# Substitutions in a minibinder against a Flavobacterium nuclear transport factor 2 family protein

The target is a nuclear transport factor 2 family protein from Flavobacterium.

Target sequence: MNDIQNILDSTFPFVESLLKEYGEFYPLASAINSDGKVEQILLEEDEEIDFPESVSVLGELKKELRWRKNDFKAVAIFYDVNLKENNTSAIAVSVEHEREKEAFIFYYPYQLIDGNLVYGESWKVVAEMQIFGN

Starting binder sequence: SERRKNFRKLQELKVESFAIMQSEEGAEVLAYLKANSPYAAASASEPKVSEENAGSAKDPEGNPFLDLRGGALADPSPEEFEEFFRRLLQLR

Computed backbone of the complex, before any changes:
Amino acid sequence: MNDIQNILDSTFPFVESLLKEYGEFYPLASAINSDGKVEQILLEEDEEIDFPESVSVLGELKKELRWRKNDFKAVAIFYDVNLKENNTSAIAVSVEHEREKEAFIFYYPYQLIDGNLVYGESWKVVAEMQIFGN
Amino acid sequence: SERRKNFRKLQELKVESFAIMQSEEGAEVLAYLKANSPYAAASASEPKVSEENAGSAKDPEGNPFLDLRGGALADPSPEEFEEFFRRLLQLR
Repeated sequence: MNDIQNILDSTFPFVESLLKEYGEFYPLASAINSDGKVEQILLEEDEEIDFPESVSVLGELKKELRWRKNDFKAVAIFYDVNLKENNTSAIAVSVEHEREKEAFIFYYPYQLIDGNLVYGESWKVVAEMQIFGN
Repeated sequence: SERRKNFRKLQELKVESFAIMQSEEGAEVLAYLKANSPYAAASASEPKVSEENAGSAKDPEGNPFLDLRGGALADPSPEEFEEFFRRLLQLR
């Protein structure tokens, strides 16, 4: 199915622009709705989030997606990681598709060289469903 | 707090900016970003499944294979983000 690709194609350039401009980015989520349109997820106001760390933002994005899971055919959460084995930055993209019952995490290792984003070899791993699962 | 207010405003601006990129008004911005996107060039080949990194399939919290980045550095001010996106809208 092309739903995941549509999310990545529409969202990845936006994430890259943030990364190039600011050197990092907060976790963000996009989802494709029943009309086939991709939207970025706006978190509901939460009084418990006064000083948002990335782990808190990521947790809240998952909660929001679960709450609204019937609105979406597929979802993706983009987050910025350091891979410990070789101390490499990477864009991680956790994706889930409801109907295909698929979940993966994609990893795109990257370097910022003179303001330019350069990727290394990417890979994906099979993941557990968290949004559309039970 | 002021940081909480800035975070919410930035979130709203990012969501609004993304929505503009999906519209006819922002289509040239999206096309420009895609044309200059290393991801778009790399996406000709779908990433392959790696069993060697199976441990990295877990949530980032408490994950022994990675640390979650970002969030500790100050995001731009809402005004700085508006300026950034306005400049993107002027690109062709």

All structures and binding effects described here are computed predictions, and none is an experimental measurement.

## D67L

Is predicted binding tighter or looser after the binder substitution D67L? Much looser. Asp67, on the binder's strand, rests against target Lys84 and forms a salt bridge with it. Leucine keeps the backbone hydrogen bond to target Asn82 but loses both Lys84 contacts, suggesting that backbone pairing alone is not enough here. The starting sequence remains the working design.

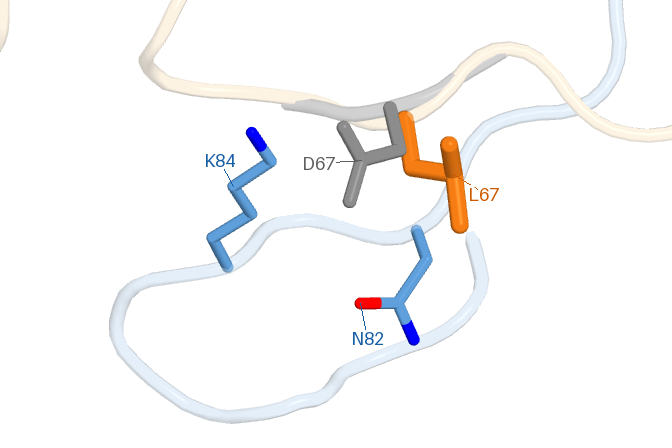
D67L beside target Asn82 and Lys84, with the old side chain in gray, the new one in orange and target residues in blue. Here and below, any dashes link polar atoms that lie close in one sampled model; a bond that most other predictions lack is treated as absent in the text.

## D59A

What does D59A do to modelled binding? It impairs it. In a binder loop, Asp59 forms a salt bridge with target Lys62 and a hydrogen bond with target Gln130. Alanine's methyl group can make neither and only grazes these residues. The binder also shifts on the target, so the carboxylate probably helps hold it in place.

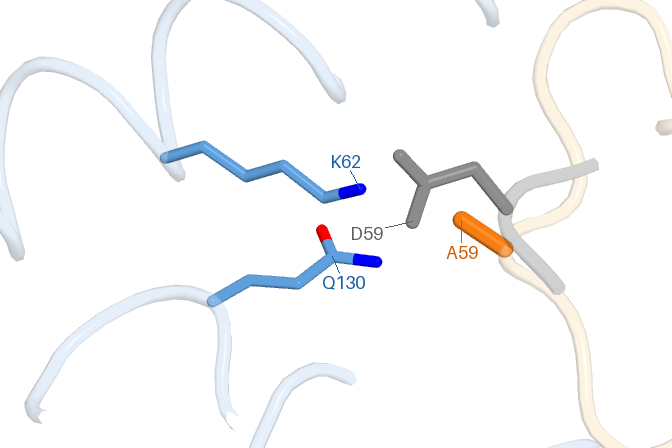
D59A with target Lys62 and Gln130.

## P60I and F84I

Do P60I and F84I together reduce the binder's predicted affinity? Yes, sharply. Loop residue Pro60 sits against target Leu58 and Tyr79, whereas isoleucine gives up Leu58 and reaches target Ile105 and Tyr107. In the binder's fifth helix, Phe84 covers target Ser17, Glu21 and Tyr22, but the smaller isoleucine only brushes the last two. Either substitution, or both, could be responsible.

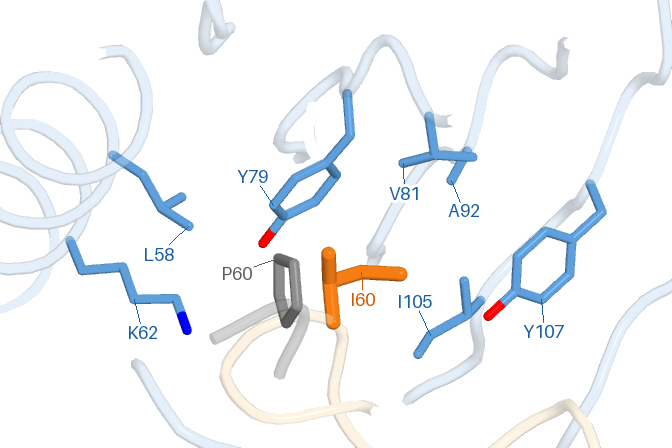
P60I among target residues including Leu58, Tyr79, Ile105 and Tyr107.

## D67E

Would you expect D67E to push computed affinity up or down? Down, a long way. Glutamate preserves the charge and the backbone bond to target Asn82, yet loses the packing and salt bridge with target Lys84, just as leucine does. The position appears to need a negative charge at aspartate's shorter reach.

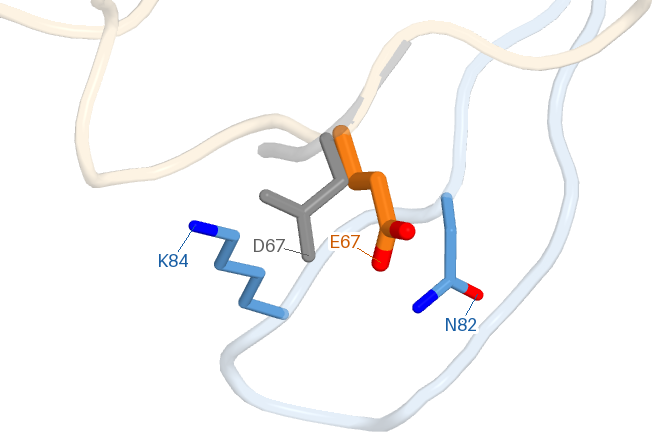
D67E with target Asn82 and Lys84.

## P60S

Tighter or looser predicted binding after P60S? Far looser. Binder Pro60 lies against target Leu58 and Tyr79, but the serine variant cannot be placed reliably, so its contacts are unknown. Proline restricts the backbone in a way that neither serine nor isoleucine does, and that stiffness may shape this loop.

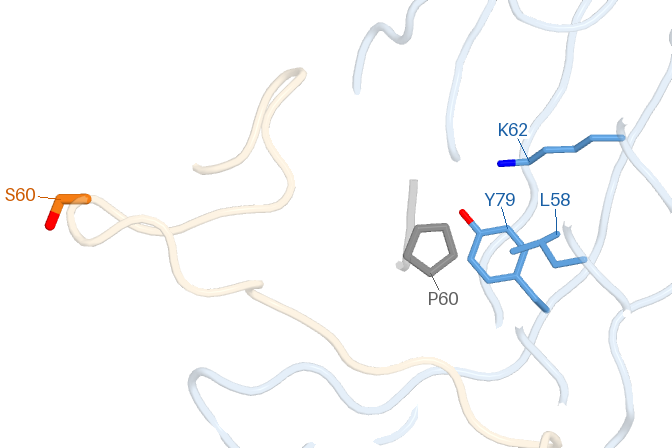
P60S, laid onto the working design's pose, near target Leu58, Lys62 and Tyr79.

## P38A

How does P38A affect modelled binding? It weakens it. Pro38 begins the binder's third helix and touches target Glu16, Leu117 and Tyr119. Alanine keeps only Tyr119, probably because a single methyl group fills less of this partly nonpolar patch than the proline ring.

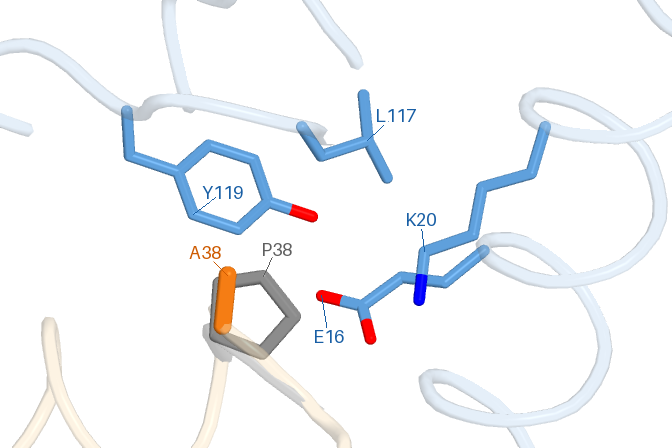
P38A with target Glu16, Lys20, Leu117 and Tyr119.

## Q11M and L33A

Does pairing Q11M with L33A lower predicted affinity? Yes, greatly. Gln11, in the binder's first helix, lies along target Leu42 and Leu43 and hydrogen-bonds to the Leu43 backbone. Methionine lacks the amide and finds no stable contact. In the binder's second helix, Ala33 still touches target Pro13, as leucine does. The contacts point toward Q11M, though neither substitution is tested alone.

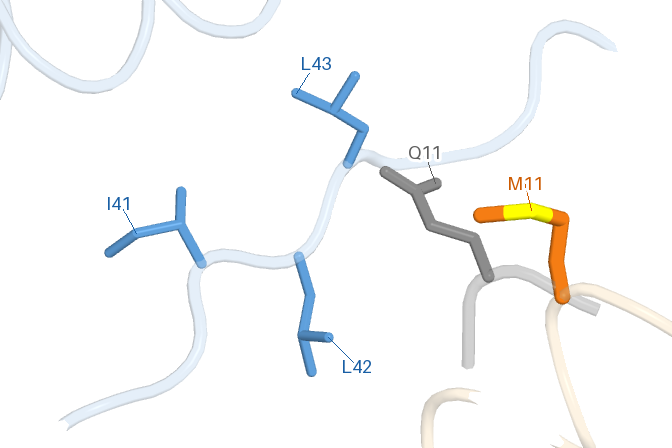
Q11M beside target Ile41, Leu42 and Leu43.

## Q11R and N53H

Which way do you think Q11R and N53H move computed affinity? Down. Binder Arg11 still touches target Leu43 but loses the backbone hydrogen bond and the Leu42 contact. At binder loop position 53, histidine rests on target Trp123, as asparagine does. Binder Glu52 also comes near target Glu85, a like charge. The lost glutamine contacts are a plausible cause, but the pair leaves this open.

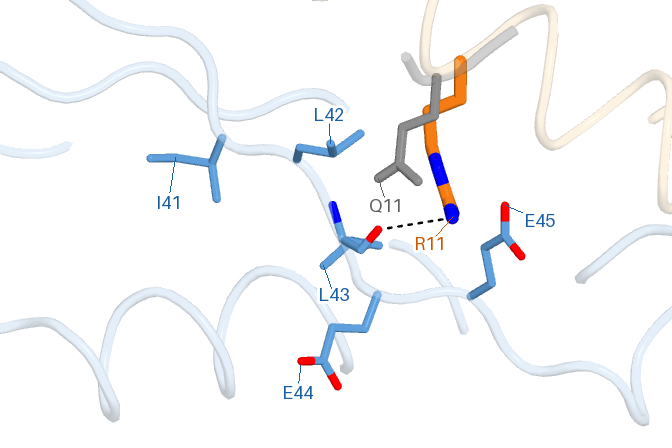
Q11R along the target stretch from Ile41 to Glu45.

## R3M

Is binding expected to be tighter or looser with R3M? Much looser. Arginine and methionine both lean on target Phe51 from the binder's first helix, so the local contact does not explain the result. Further along that helix, Arg4, Gln11 and Val15 each lose a contact while Lys14 gains some, hinting that the helix sits differently.

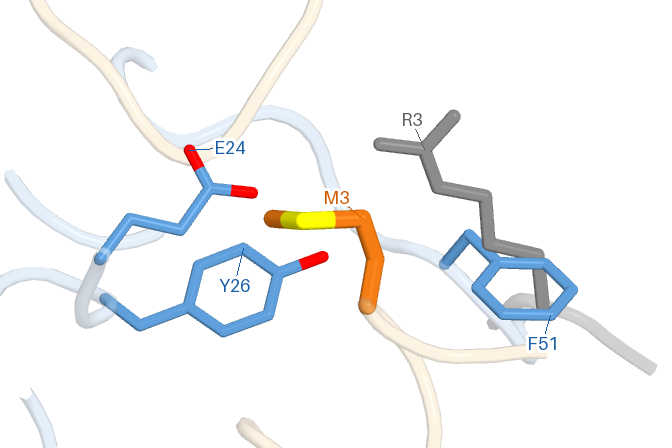
R3M, with the old binder laid onto the new pose, near target Glu24, Tyr26 and Phe51.

## R8K and Q11V

What do R8K and Q11V do to predicted binding? They impair it severely. Arg8 and Gln11, on the binder's first helix, both hydrogen-bond to the backbone of target Leu43. Valine's side chain cannot do so, and lysine offers a different donor geometry from arginine. With no dependable placement for the variant, loss of these bonds is only an inference.

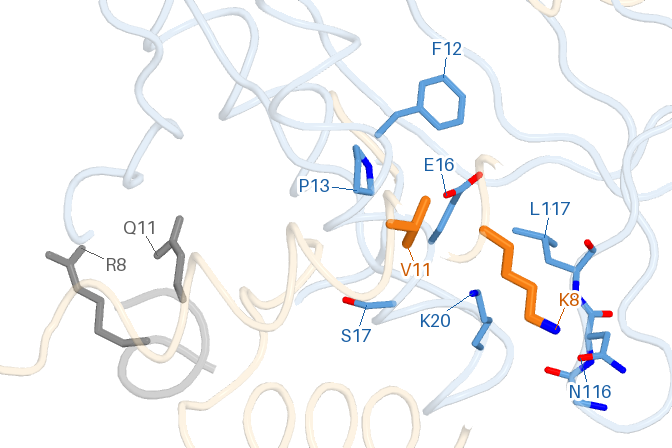
R8K and Q11V, laid onto the working design's pose, with target residues including Phe12, Pro13, Glu16 and Leu117.

## K14S

Does K14S reduce the binder's predicted affinity? No, it raises it. Lys14, in the binder's first helix, contacts target Phe14. Serine keeps that contact and adds a hydrogen bond to target Gln40, so a short polar side chain seems to fit better. Elsewhere, binder Leu73 gains a contact with target Tyr22, while binder Asp75 leaves target Tyr26. K14S joins the working design.

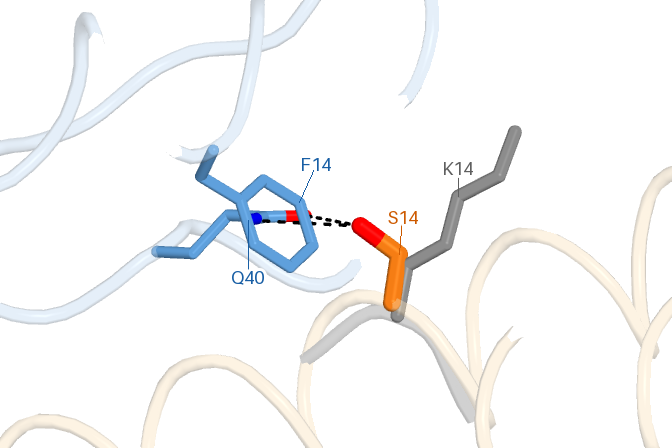
K14S with target Phe14 and Gln40.

## G70T

In your view, does G70T push modelled affinity up or down? Steeply down. The backbone of binder Gly70, in the loop after the strand, hydrogen-bonds to target Glu24. With threonine it bonds to target Ser54 instead, and the binder's distant first helix trades several contacts. Glycine may permit a turn that a branched residue resists. The working design keeps Gly70.

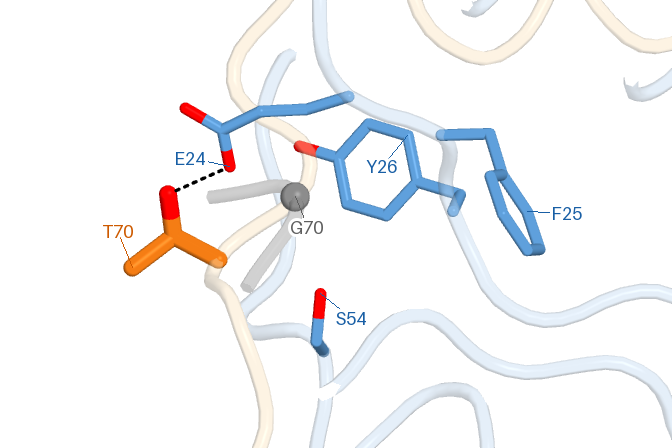
G70T with target Glu24, Phe25, Tyr26 and Ser54.

## P38E

Tighter or looser computed binding after P38E? Far looser. Glutamate forms a salt bridge with target Lys20 but gives up proline's contacts with target Glu16, Leu117 and Tyr119. Together with P38A, this suggests that the ring's fit at the start of the binder's third helix is worth more than a new charge pair.

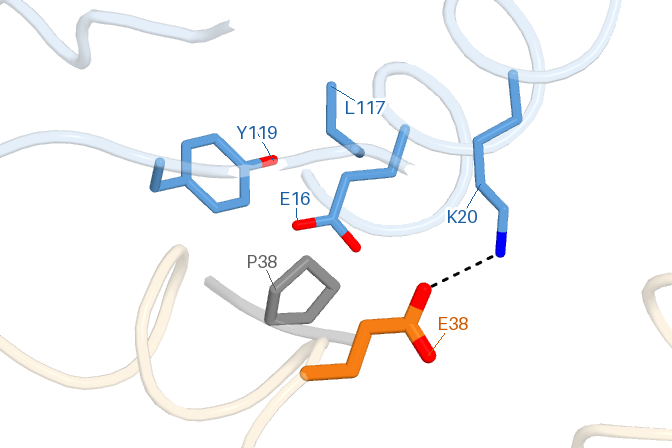
P38E with target Glu16, Lys20, Leu117 and Tyr119.

## P76R

What effect does P76R have on predicted binding? It enhances it. Both proline and arginine lie against target Tyr22 from the loop before the binder's fifth helix, so the local contacts offer no clear reason. Elsewhere, binder Arg3 and Arg4 gain salt bridges to target Glu53 and Glu45, respectively, while a few other contacts disappear. P76R is carried forward alongside K14S.

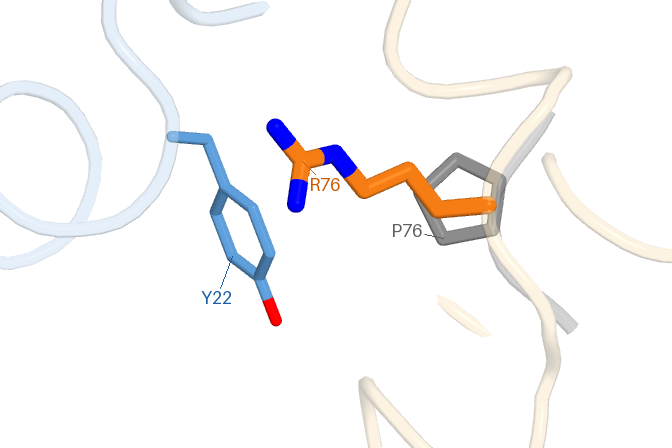
P76R beside target Tyr22.

## N53H and S56L

Do N53H and S56L lower modelled affinity? No, they raise it. In the working design, neither Asn53 nor Ser56 of this binder loop holds a consistent target contact. His53 now rests on target Trp123, while Leu56 nestles against target Leu83 and Tyr107 and hydrogen-bonds to Tyr107 through its own backbone.

Covering these nonpolar and aromatic groups plausibly outweighs the renewed approach of binder Glu52 to target Glu85. N53H also appears in the less favorable pairing with Q11R, and neither loop substitution is tested alone, so the credit belongs to the pair. Both enter the working design.

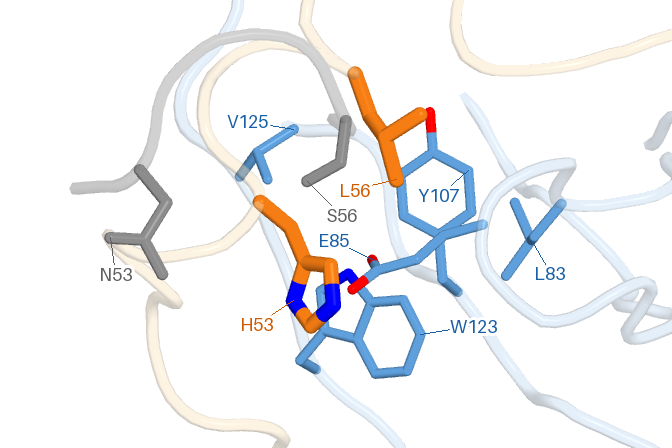
S56L and N53H with target Leu83, Glu85, Tyr107, Trp123 and Val125.

## L68R

Would you say L68R sends predicted affinity up or down? Down. Leu68, on the binder's strand, fits against target Ser54, Val55, Leu58 and Tyr79. Arginine exchanges all of this for a hydrogen bond to target Ser56, probably because its charge is poorly suited to a largely nonpolar patch. The working design retains Leu68.

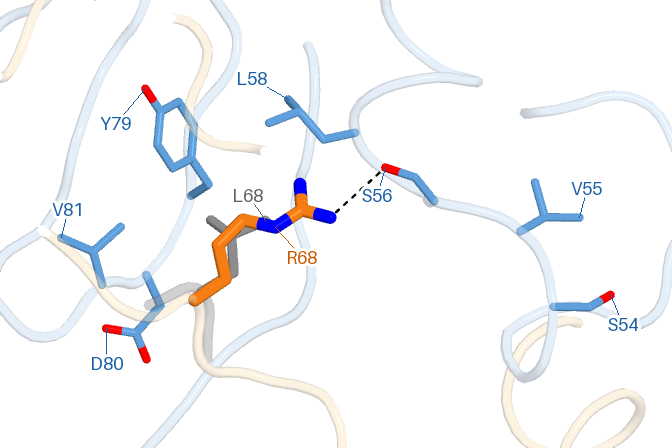
L68R among target residues including Ser54, Val55, Ser56, Leu58 and Tyr79.

## What the target wants from a binder

The best design overall carries K14S, N53H, S56L and P76R. It is predicted to bind far better than the starting design, and its interface is modelled with confidence.

Final binder sequence: SERRKNFRKLQELSVESFAIMQSEEGAEVLAYLKANSPYAAASASEPKVSEEHAGLAKDPEGNPFLDLRGGALADRSPEEFEEFFRRLLQLR

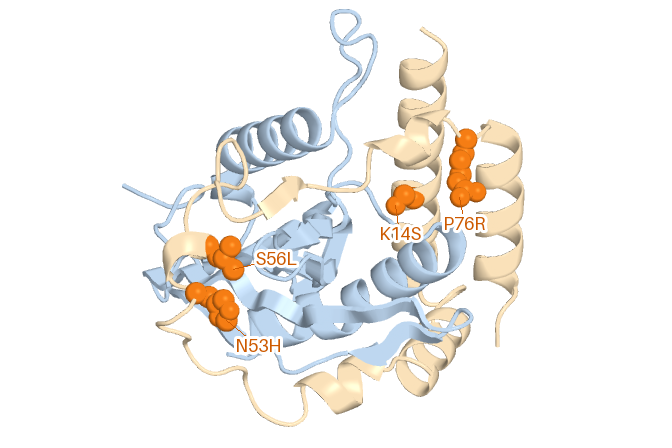
The whole final complex, with the target in pale blue, the binder in pale orange and side chains that differ from the start as orange spheres.

The predictions favor polar side chains of the appropriate length. Binder Asp59 and Asp67 pair with target Lys62 and Lys84, binder Arg8 and Gln11 bond to the backbone of target Leu43, and binder Ser14 reaches target Gln40. They also favor covering the target's nonpolar patches, with binder Leu68 against target Val55, Leu58 and Tyr79, and the binder pair His53 and Leu56 against target Trp123, Leu83 and Tyr107.

Proline is preferred at binder positions 38 and 60 and glycine at 70, probably in part for backbone shape. Arginine is preferred at 3 and 76, for reasons the contacts leave unclear. The predictions argue against removing either aspartate's charge, lengthening Asp67, replacing the amide at position 11 (tested only in pairs), or trading close packing at 38 or 68 for a charged side chain, even one that gains a polar contact.